User: What chemical problem does this site on the peptide-methionine (S)-S-oxide reductase from Rufibacter pose for a minibinder?

Model: Its loops and helices present tryptophans and tyrosines among lysines and arginines. A binder has to cover aromatic rings while accommodating their polar groups and the nearby charges. All structures and binding outcomes here come from computation, not measurement.

User: These are the starting sequences.

Target: MRPPEQTTSVQNPVKGESSLVTFSMGCFWKPEALFGGVEGVQKTWVGYVGGDSDNPTYWNLGQHIETVQLEINTSLVSYRQLLDLFFTNHSPTKAPWKRQYTSAIFFRSPGQEEIIRQRIAQEEKKIQQKLFTLVLPFQKFYLAEERHQKWYLQRNPALRSELLKSFPNFPEFLNSTAASQLNAYLAGFWPKPKAEFLLQKMPLSEARKQIILAQPLLRNVAHCS

Binder, the first template: QDLRDLLDEAKADSFEFMYEMGRLAKNPKSEEEIRDLERKRRERMREPLEYFEENGYSFDDIQ

Predicted complex (target, then binder):
Amino acid sequence: MRPPEQTTSVQNPVKGESSLVTFSMGCFWKPEALFGGVEGVQKTWVGYVGGDSDNPTYWNLGQHIETVQLEINTSLVSYRQLLDLFFTNHSPTKAPWKRQYTSAIFFRSPGQEEIIRQRIAQEEKKIQQKLFTLVLPFQKFYLAEERHQKWYLQRNPALRSELLKSFPNFPEFLNSTAASQLNAYLAGFWPKPKAEFLLQKMPLSEARKQIILAQPLLRNVAHCS
Amino acid sequence: QDLRDLLDEAKADSFEFMYEMGRLAKNPKSEEEIRDLERKRRERMREPLEYFEENGYSFDDIQ
Repeated sequence: MRPPEQTTSVQNPVKGESSLVTFSMGCFWKPEALFGGVEGVQKTWVGYVGGDSDNPTYWNLGQHIETVQLEINTSLVSYRQLLDLFFTNHSPTKAPWKRQYTSAIFFRSPGQEEIIRQRIAQEEKKIQQKLFTLVLPFQKFYLAEERHQKWYLQRNPALRSELLKSFPNFPEFLNSTAASQLNAYLAGFWPKPKAEFLLQKMPLSEARKQIILAQPLLRNVAHCS
Repeated sequence: QDLRDLLDEAKADSFEFMYEMGRLAKNPKSEEEIRDLERKRRERMREPLEYFEENGYSFDDIQ
């Protein structure tokens, strides 16, 4: 799987309607599913950001932080809407028990930095507590191991086996918008009627679609709109 | 919500431990690496448990 934005030559930026967003809020499984269920989030990846070492891995992480990267359609979702979701879906009022799980927002412009700092100040005033969220400049995203991508989607062995049969280019499927959305559904962040619409477009038998829709939701959380 | 997030962090360590252990078990010269990995996992697991206890959480609270 090719990293989406490790260099300027990997993926051309889409002017005016696409942007990249990089958040850290603990284990990166949850935010990939959470944000994958948001209208306007086109793709999700999990990875490592913020340290000085090259090519980090889970067991050789250095000072890198677990991070989700989002490709968004700015005509459908705003940066501030994503920040609202960020702060309402974890409680960064205590230091993380290790740097790997730091709450952090990686800005890509001075304008983003200003928006982030204003939003943090608003939250701190609202809850009357200091936030431990770091505000850091983005430098480079290192894609995490494939076994971490779309974690909820990949967790049921029977389902994974059926998807491998139906999508012979499975790494490309994992990198798709559909995989991000199905991952969100299986985590509990995407309502069943929307999952049904997604599945109608996929080359799966009705029996397999019903198996997917019958899976227990892994986080049992409120649906995101 | 904080408790579920901490449990995900612990689950990620367990997931990675099992994956790395499976990889190392294929190499007969990896006995010391296996012991080192087992020690690292035990140390990592103590930190979340201490955090749970200090903040009054129990595993039963999420059932």

Suppose the binder carries Asp5Gln/Glu47Tyr. Does it become a poorer binder?

Model: Yes, it is predicted to be poorer. In the template, Asp5 in the first helix forms a salt bridge with target Lys30, and Glu47 in the second lies against target Trp97. The variant cannot be placed reliably, so its contacts are unknown. Removing two negative charges may hurt at a site rich in basic residues. The template stays.

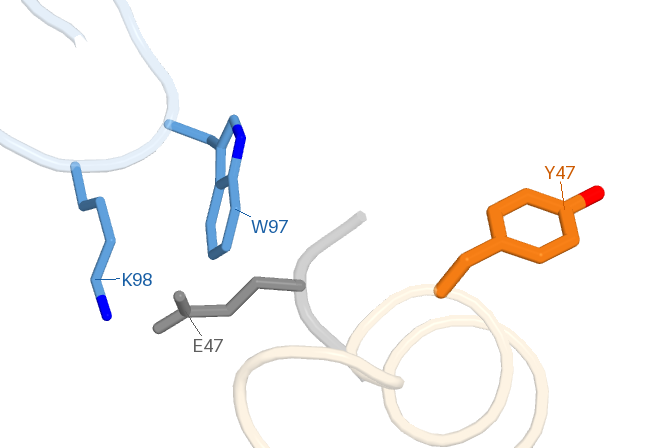
Glu47Tyr near target Trp97 and Lys98, overlaid on the template's pose, with the old side chain gray, the new one orange and target residues blue. Each close-up shows one of several predicted models, with close polar atoms joined by dashes; the discussion ignores those that don't recur across predictions.

User: What's the binding outcome of Asp8Glu/Glu16Asp?

Model: A predicted improvement. Both lie in the first helix. Asp8 only grazes the target, whereas the longer Glu8 meets Trp29, hydrogen-bonds to Tyr152 and pairs with Arg219. The shorter Asp16 retains the hydrogen bonds to target Trp59 and His148 and the salt bridge to Arg147, without Glu16's closeness to the like-charged target Glu145. Either adjustment in reach could help, and this variant becomes the template.

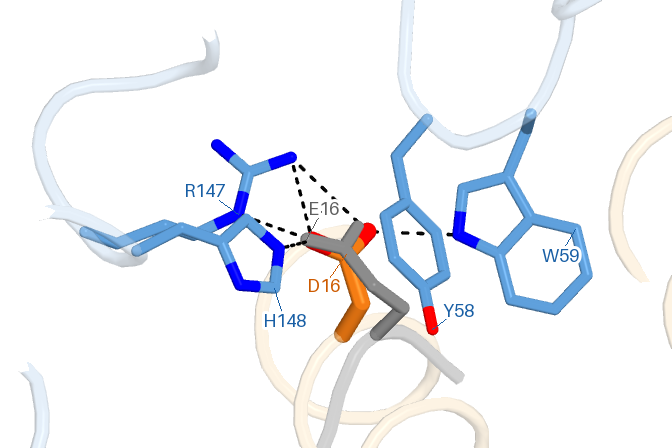
Glu16Asp among target Tyr58, Trp59, Arg147 and His148.

User: Is the interaction likely to be reinforced by Arg41Phe/Pro48Ala?

Model: Yes, the model has it greatly reinforced. In the second helix, Phe41 takes over Arg41's contact with target Trp59, offering an uncharged ring to the indole. Ala48 rests on target Trp97, where Pro48 has no consistent contact in the current template, and binder Arg44 and Glu47 also settle against that ring. Replacing proline restores a backbone NH and may steady the helix. The credit cannot be divided, and both mutations carry forward.

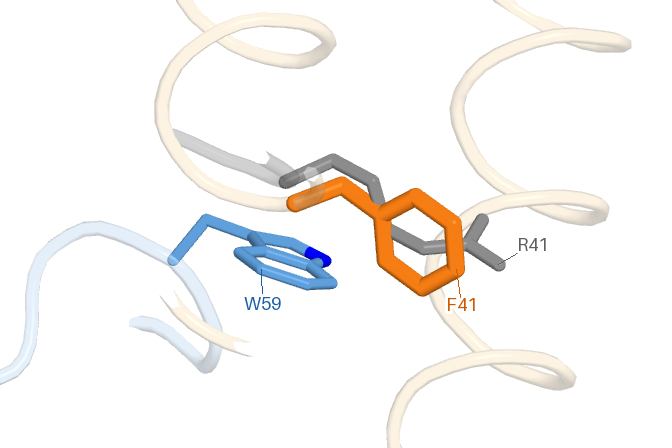
Arg41Phe beside target Trp59.

User: Is Asp5Glu/Glu47Tyr likely to strengthen binding?

Model: No, predicted binding is much weaker. Glu5 leaves target Lys30 for His90 and Ser91, hydrogen-bonding to the serine. Tyr47 still touches target Trp97 but cannot reproduce the salt bridge that Glu47 now makes with Lys98. Binder Glu8 also loses its links to Tyr152 and Arg219. The lost charge pairs plausibly outweigh the new contacts, and the template is unchanged.

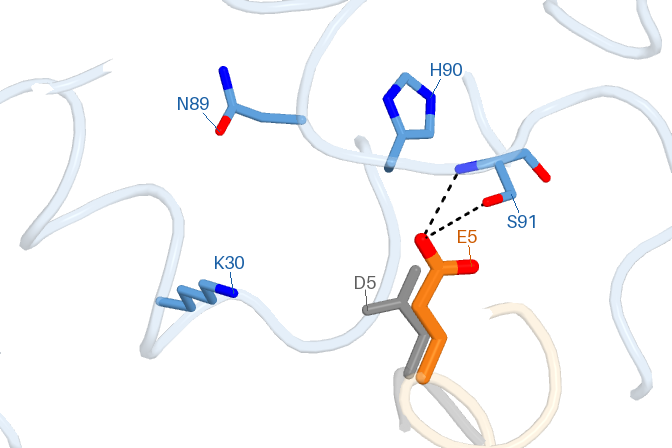
Asp5Glu near target Lys30, Asn89, His90 and Ser91.

User: Suppose Asp13Tyr/Tyr19Glu is present. Is the binder poorer?

Model: Yes, far poorer in the prediction. Asp13, in the first helix, hydrogen-bonds to target Tyr58 and Tyr101. Tyr13 spreads across Tyr58, Trp59 and Trp97, but keeps only the backbone bond to Tyr58. Glu19 touches target Arg147, as Tyr19 does, without forming a salt bridge, and binder Glu8 again loses its polar partners. Extra aromatic contact seems a poor substitute for well-placed hydrogen bonds. Neither mutation is kept.

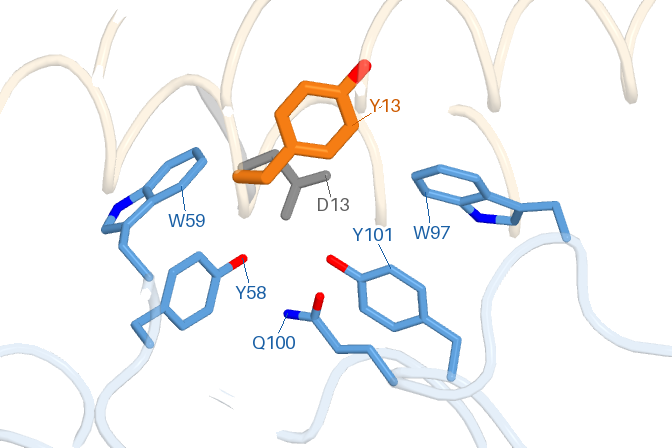
Asp13Tyr among target Tyr58, Trp59, Trp97, Gln100 and Tyr101.

User: What's the outcome of Asp16Thr/Arg44Met?

Model: A reduction in computed binding. Thr16 touches target Tyr58 and Trp59 but lacks the aspartate's bonds to Trp59, His148 and Arg147. Arg44 in the second helix spans target Trp59, Trp97 and Lys98 and hydrogen-bonds to Gln100 and the Tyr58 backbone, whereas Met44 retains only Trp97. Removing the like charge beside Lys98 apparently fails to repay these losses, so the template stands.

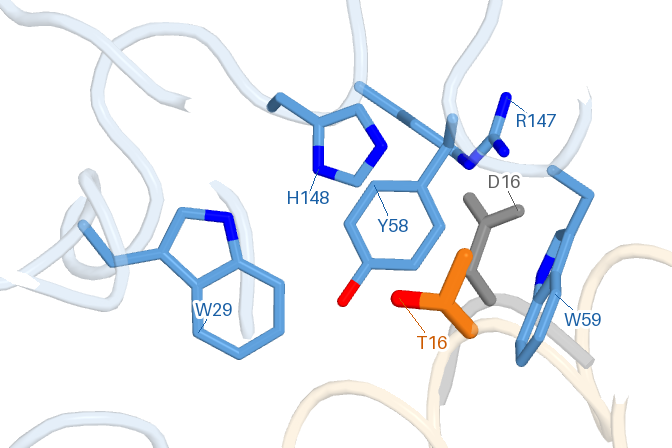
Asp16Thr with target Trp29, Tyr58, Trp59, Arg147 and His148.

User: Is the interaction likely to be reinforced by Tyr19Trp/Phe41Tyr?

Model: No, it is predicted to stay much as it is. Trp19 lies against target Arg147 and Tyr41 against target Trp59, just like the rings they replace. Both positions appear to tolerate another aromatic side chain, but the template is retained.

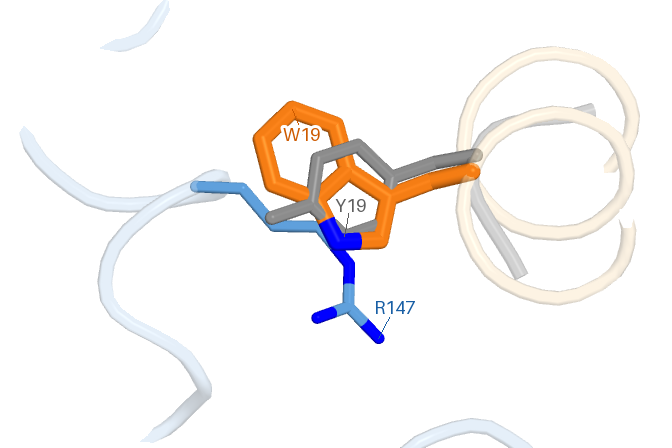
Tyr19Trp beside target Arg147.

User: Is Leu6Gln/Tyr19Phe likely to strengthen binding?

Model: No, the model expects it to weaken. Gln6 in the first helix still touches target Trp97, but offers a polar amide in place of leucine's hydrocarbon. Phe19 stays on target Arg147 without the hydroxyl. Elsewhere, binder Glu8 loses Tyr152 and Arg219, and Asp13 loses its bond to Tyr101 while gaining a salt bridge with Lys98. Poorer cover for Trp97 is a possible cause, though neither mutation is isolated. Both are dropped.

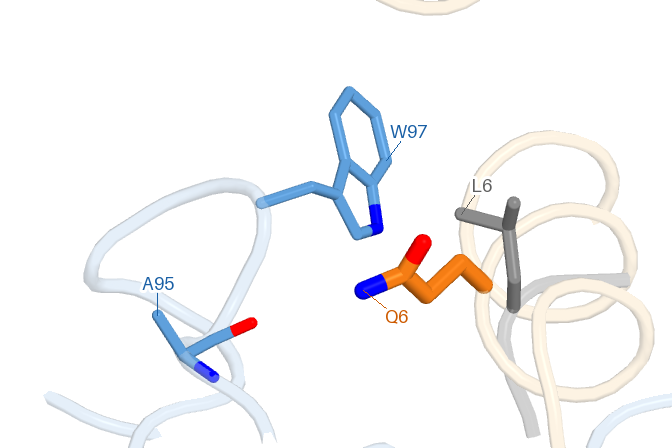
Leu6Gln near target Ala95 and Trp97.

User: Suppose the binder has Lys11Pro/Tyr19Asn. Does it bind more poorly?

Model: Yes, much more poorly, by prediction. Lys11 and Pro11 alike merely brush target Trp29, and Asn19 gives up the ring but adds a hydrogen bond to target Arg147. However, binder Asp5 and Glu8 lose their salt bridges. A proline inside the first helix may distort the stretch that carries them. The template stays.

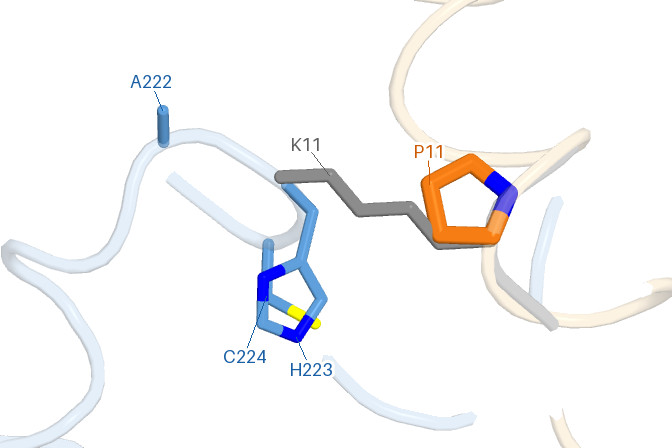
Lys11Pro with target Ala222, His223 and Cys224.

User: What's the binding outcome of Glu8Val/Glu9Lys?

Model: A large predicted reduction. Val8 cannot make the glutamate's bonds to target Tyr152 and Arg219, and instead touches Cys224 and Ser225. Glu9 sits against target Cys27 and Tyr101 and hydrogen-bonds to Trp97; Lys9 contacts Trp97 and Tyr101 without that bond. The binder shifts position, with Asp5 losing Lys30 and Phe15 losing His148. This stretch probably needs hydrogen-bond acceptors, which neither new side chain supplies. The variant is set aside.

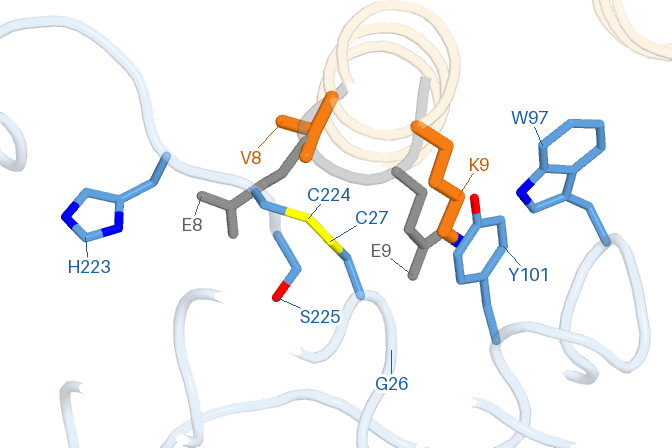
Glu8Val/Glu9Lys near target Cys27, Trp97, Tyr101, Cys224 and Ser225.

User: Is the interaction likely to be reinforced by Phe17Leu/Glu47Ala?

Model: No, it is predicted to be badly undermined. Phe17 in the first helix rests against target Trp59, which Leu17 hardly reaches. Ala47 keeps contact with target Trp97 but forfeits the Lys98 salt bridge. Either loss could matter, although every variant lacking Glu47 so far fares worse. The template keeps both residues.

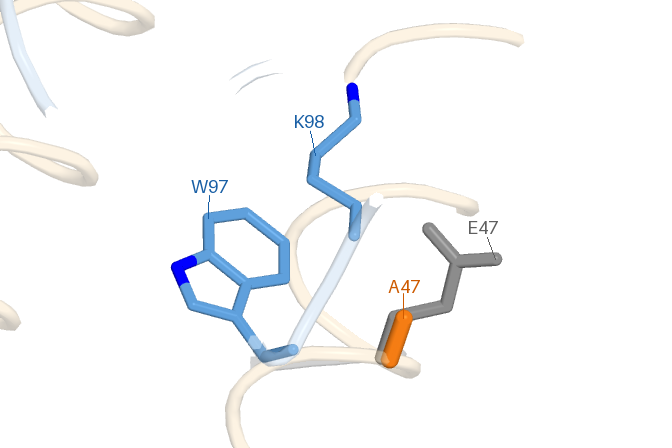
Glu47Ala beside target Trp97 and Lys98.

User: Is Asp16Gln/Phe17Ile likely to strengthen binding?

Model: No, computed binding falls sharply. The variant has no dependable pose, so new contacts cannot explain the result. Gln16 removes the charge that pairs with target Arg147, and Ile17 removes a ring from target Trp59. That fits the earlier losses at these positions, and neither mutation carries forward.

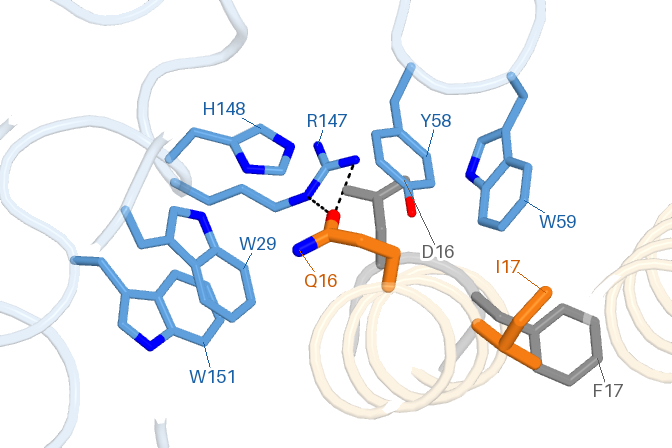
Asp16Gln/Phe17Ile with target Trp29, Tyr58, Trp59, Arg147, His148 and Trp151.

User: Suppose Glu8Gln/Asn55Phe is present. Is this a poorer binder?

Model: No, it is predicted to be about as good as before. Gln8 loses the salt bridge with target Arg219 but keeps the hydrogen bond to Tyr152 and touches Cys27 and Trp29. In the second helix, Phe55 exchanges asparagine's hydrogen bond to target Lys94 for nonpolar contact with it. Unless the effects cancel, reach and hydrogen bonding may matter more than charge at position 8. The template is unchanged.

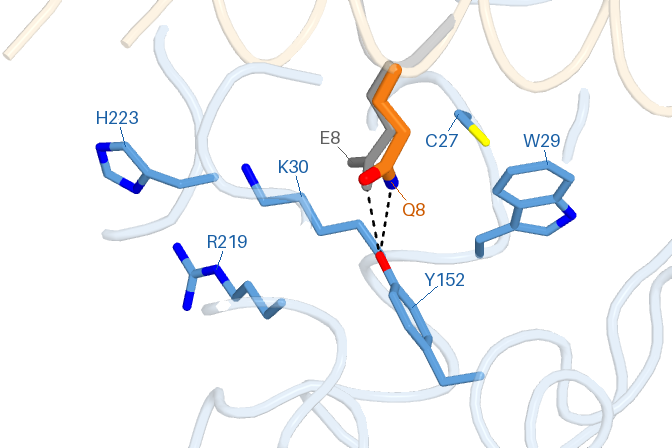
Glu8Gln near target Cys27, Trp29, Tyr152 and Arg219.

User: What's the outcome of Gln1Met/Glu9Thr?

Model: An improvement in predicted binding. At the binder's N-terminus, Gln1 only skims target Ser91, while Met1 lies against Tyr101. Thr9 preserves the hydrogen bond to target Trp97 and fits against its ring as well as Cys27 and Tyr101, though the backbone bond to Tyr101 goes. A compact residue with both a hydroxyl and a methyl may suit this aromatic pocket. Together they form the new template.

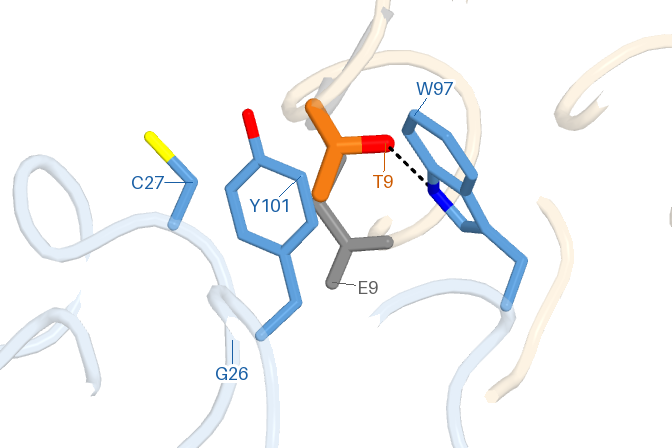
Glu9Thr among target Gly26, Cys27, Trp97 and Tyr101.

User: Is the interaction likely to be reinforced by Asp5Glu/Lys11Arg?

Model: No, the prediction leaves it essentially as is. Glu5 again trades target Lys30 for His90 and Ser91. Lys11 now touches target Trp29 and Trp151, and Arg11 keeps only Trp29. The template stays. That Glu5 is tolerated here points toward Tyr47 in the earlier Asp5Glu/Glu47Tyr loss, although the templates differ.

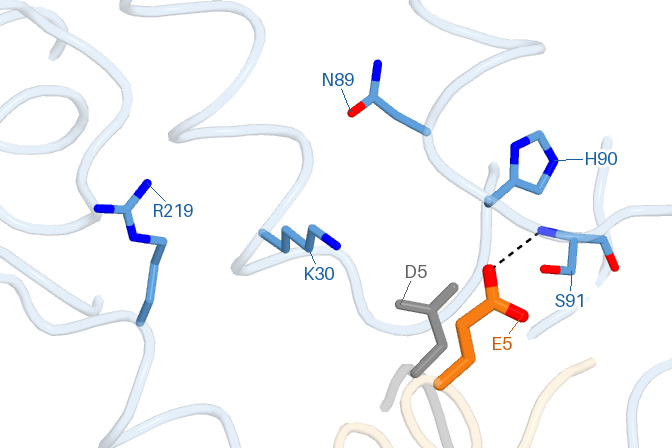
Asp5Glu with target Lys30, Asn89, His90, Ser91 and Arg219.

User: Which design is best overall?

Model: The one carrying Gln1Met/Asp8Glu/Glu9Thr/Glu16Asp/Arg41Phe/Pro48Ala. It is predicted to bind far better than the start, with a confidently modelled interface.

Final binder: MDLRDLLETAKADSFDFMYEMGRLAKNPKSEEEIRDLERKFRERMREALEYFEENGYSFDDIQ

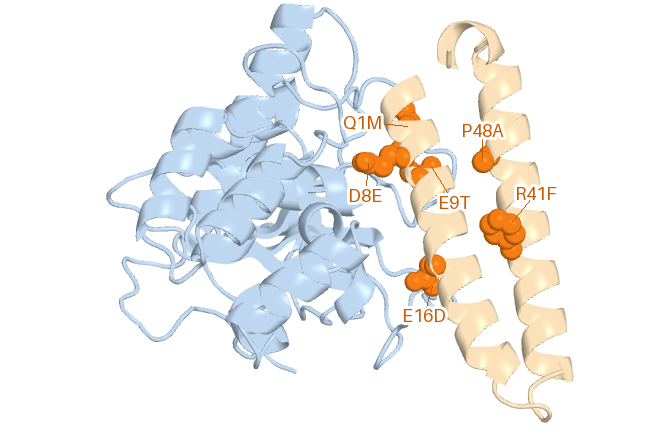
The final complex, with the target pale blue, the binder pale orange and side chains that differ from the start as orange spheres.

User: What does this target want from a binder?

Model: The predictions favor nonpolar cover for its tryptophans, bordered by polar groups of the right length. Binder Phe17 and a ring at 41 cover target Trp59, Leu6 and Ala48 meet Trp97, and Met1 meets Tyr101. Phe15, never varied, lies among target Trp29, His148 and Trp151, while tyrosine or tryptophan at 19 suits Arg147.

For polar contacts, they favor glutamate or glutamine at 8 for target Tyr152, threonine at 9 for Trp97, Asp13 for Tyr58 and Tyr101, and Asp16 for Trp59, Arg147 and His148. Binder Arg44 reaches target Gln100 and Glu47 pairs with Lys98, while position 5 accepts either acid.

They disfavor proline within the helices, lysine at 9, bulk at 13, losing the ring at 17 or 19, and removing the acid at 16 or 47. Since the mutations all come in pairs, each preference for a single position remains an inference.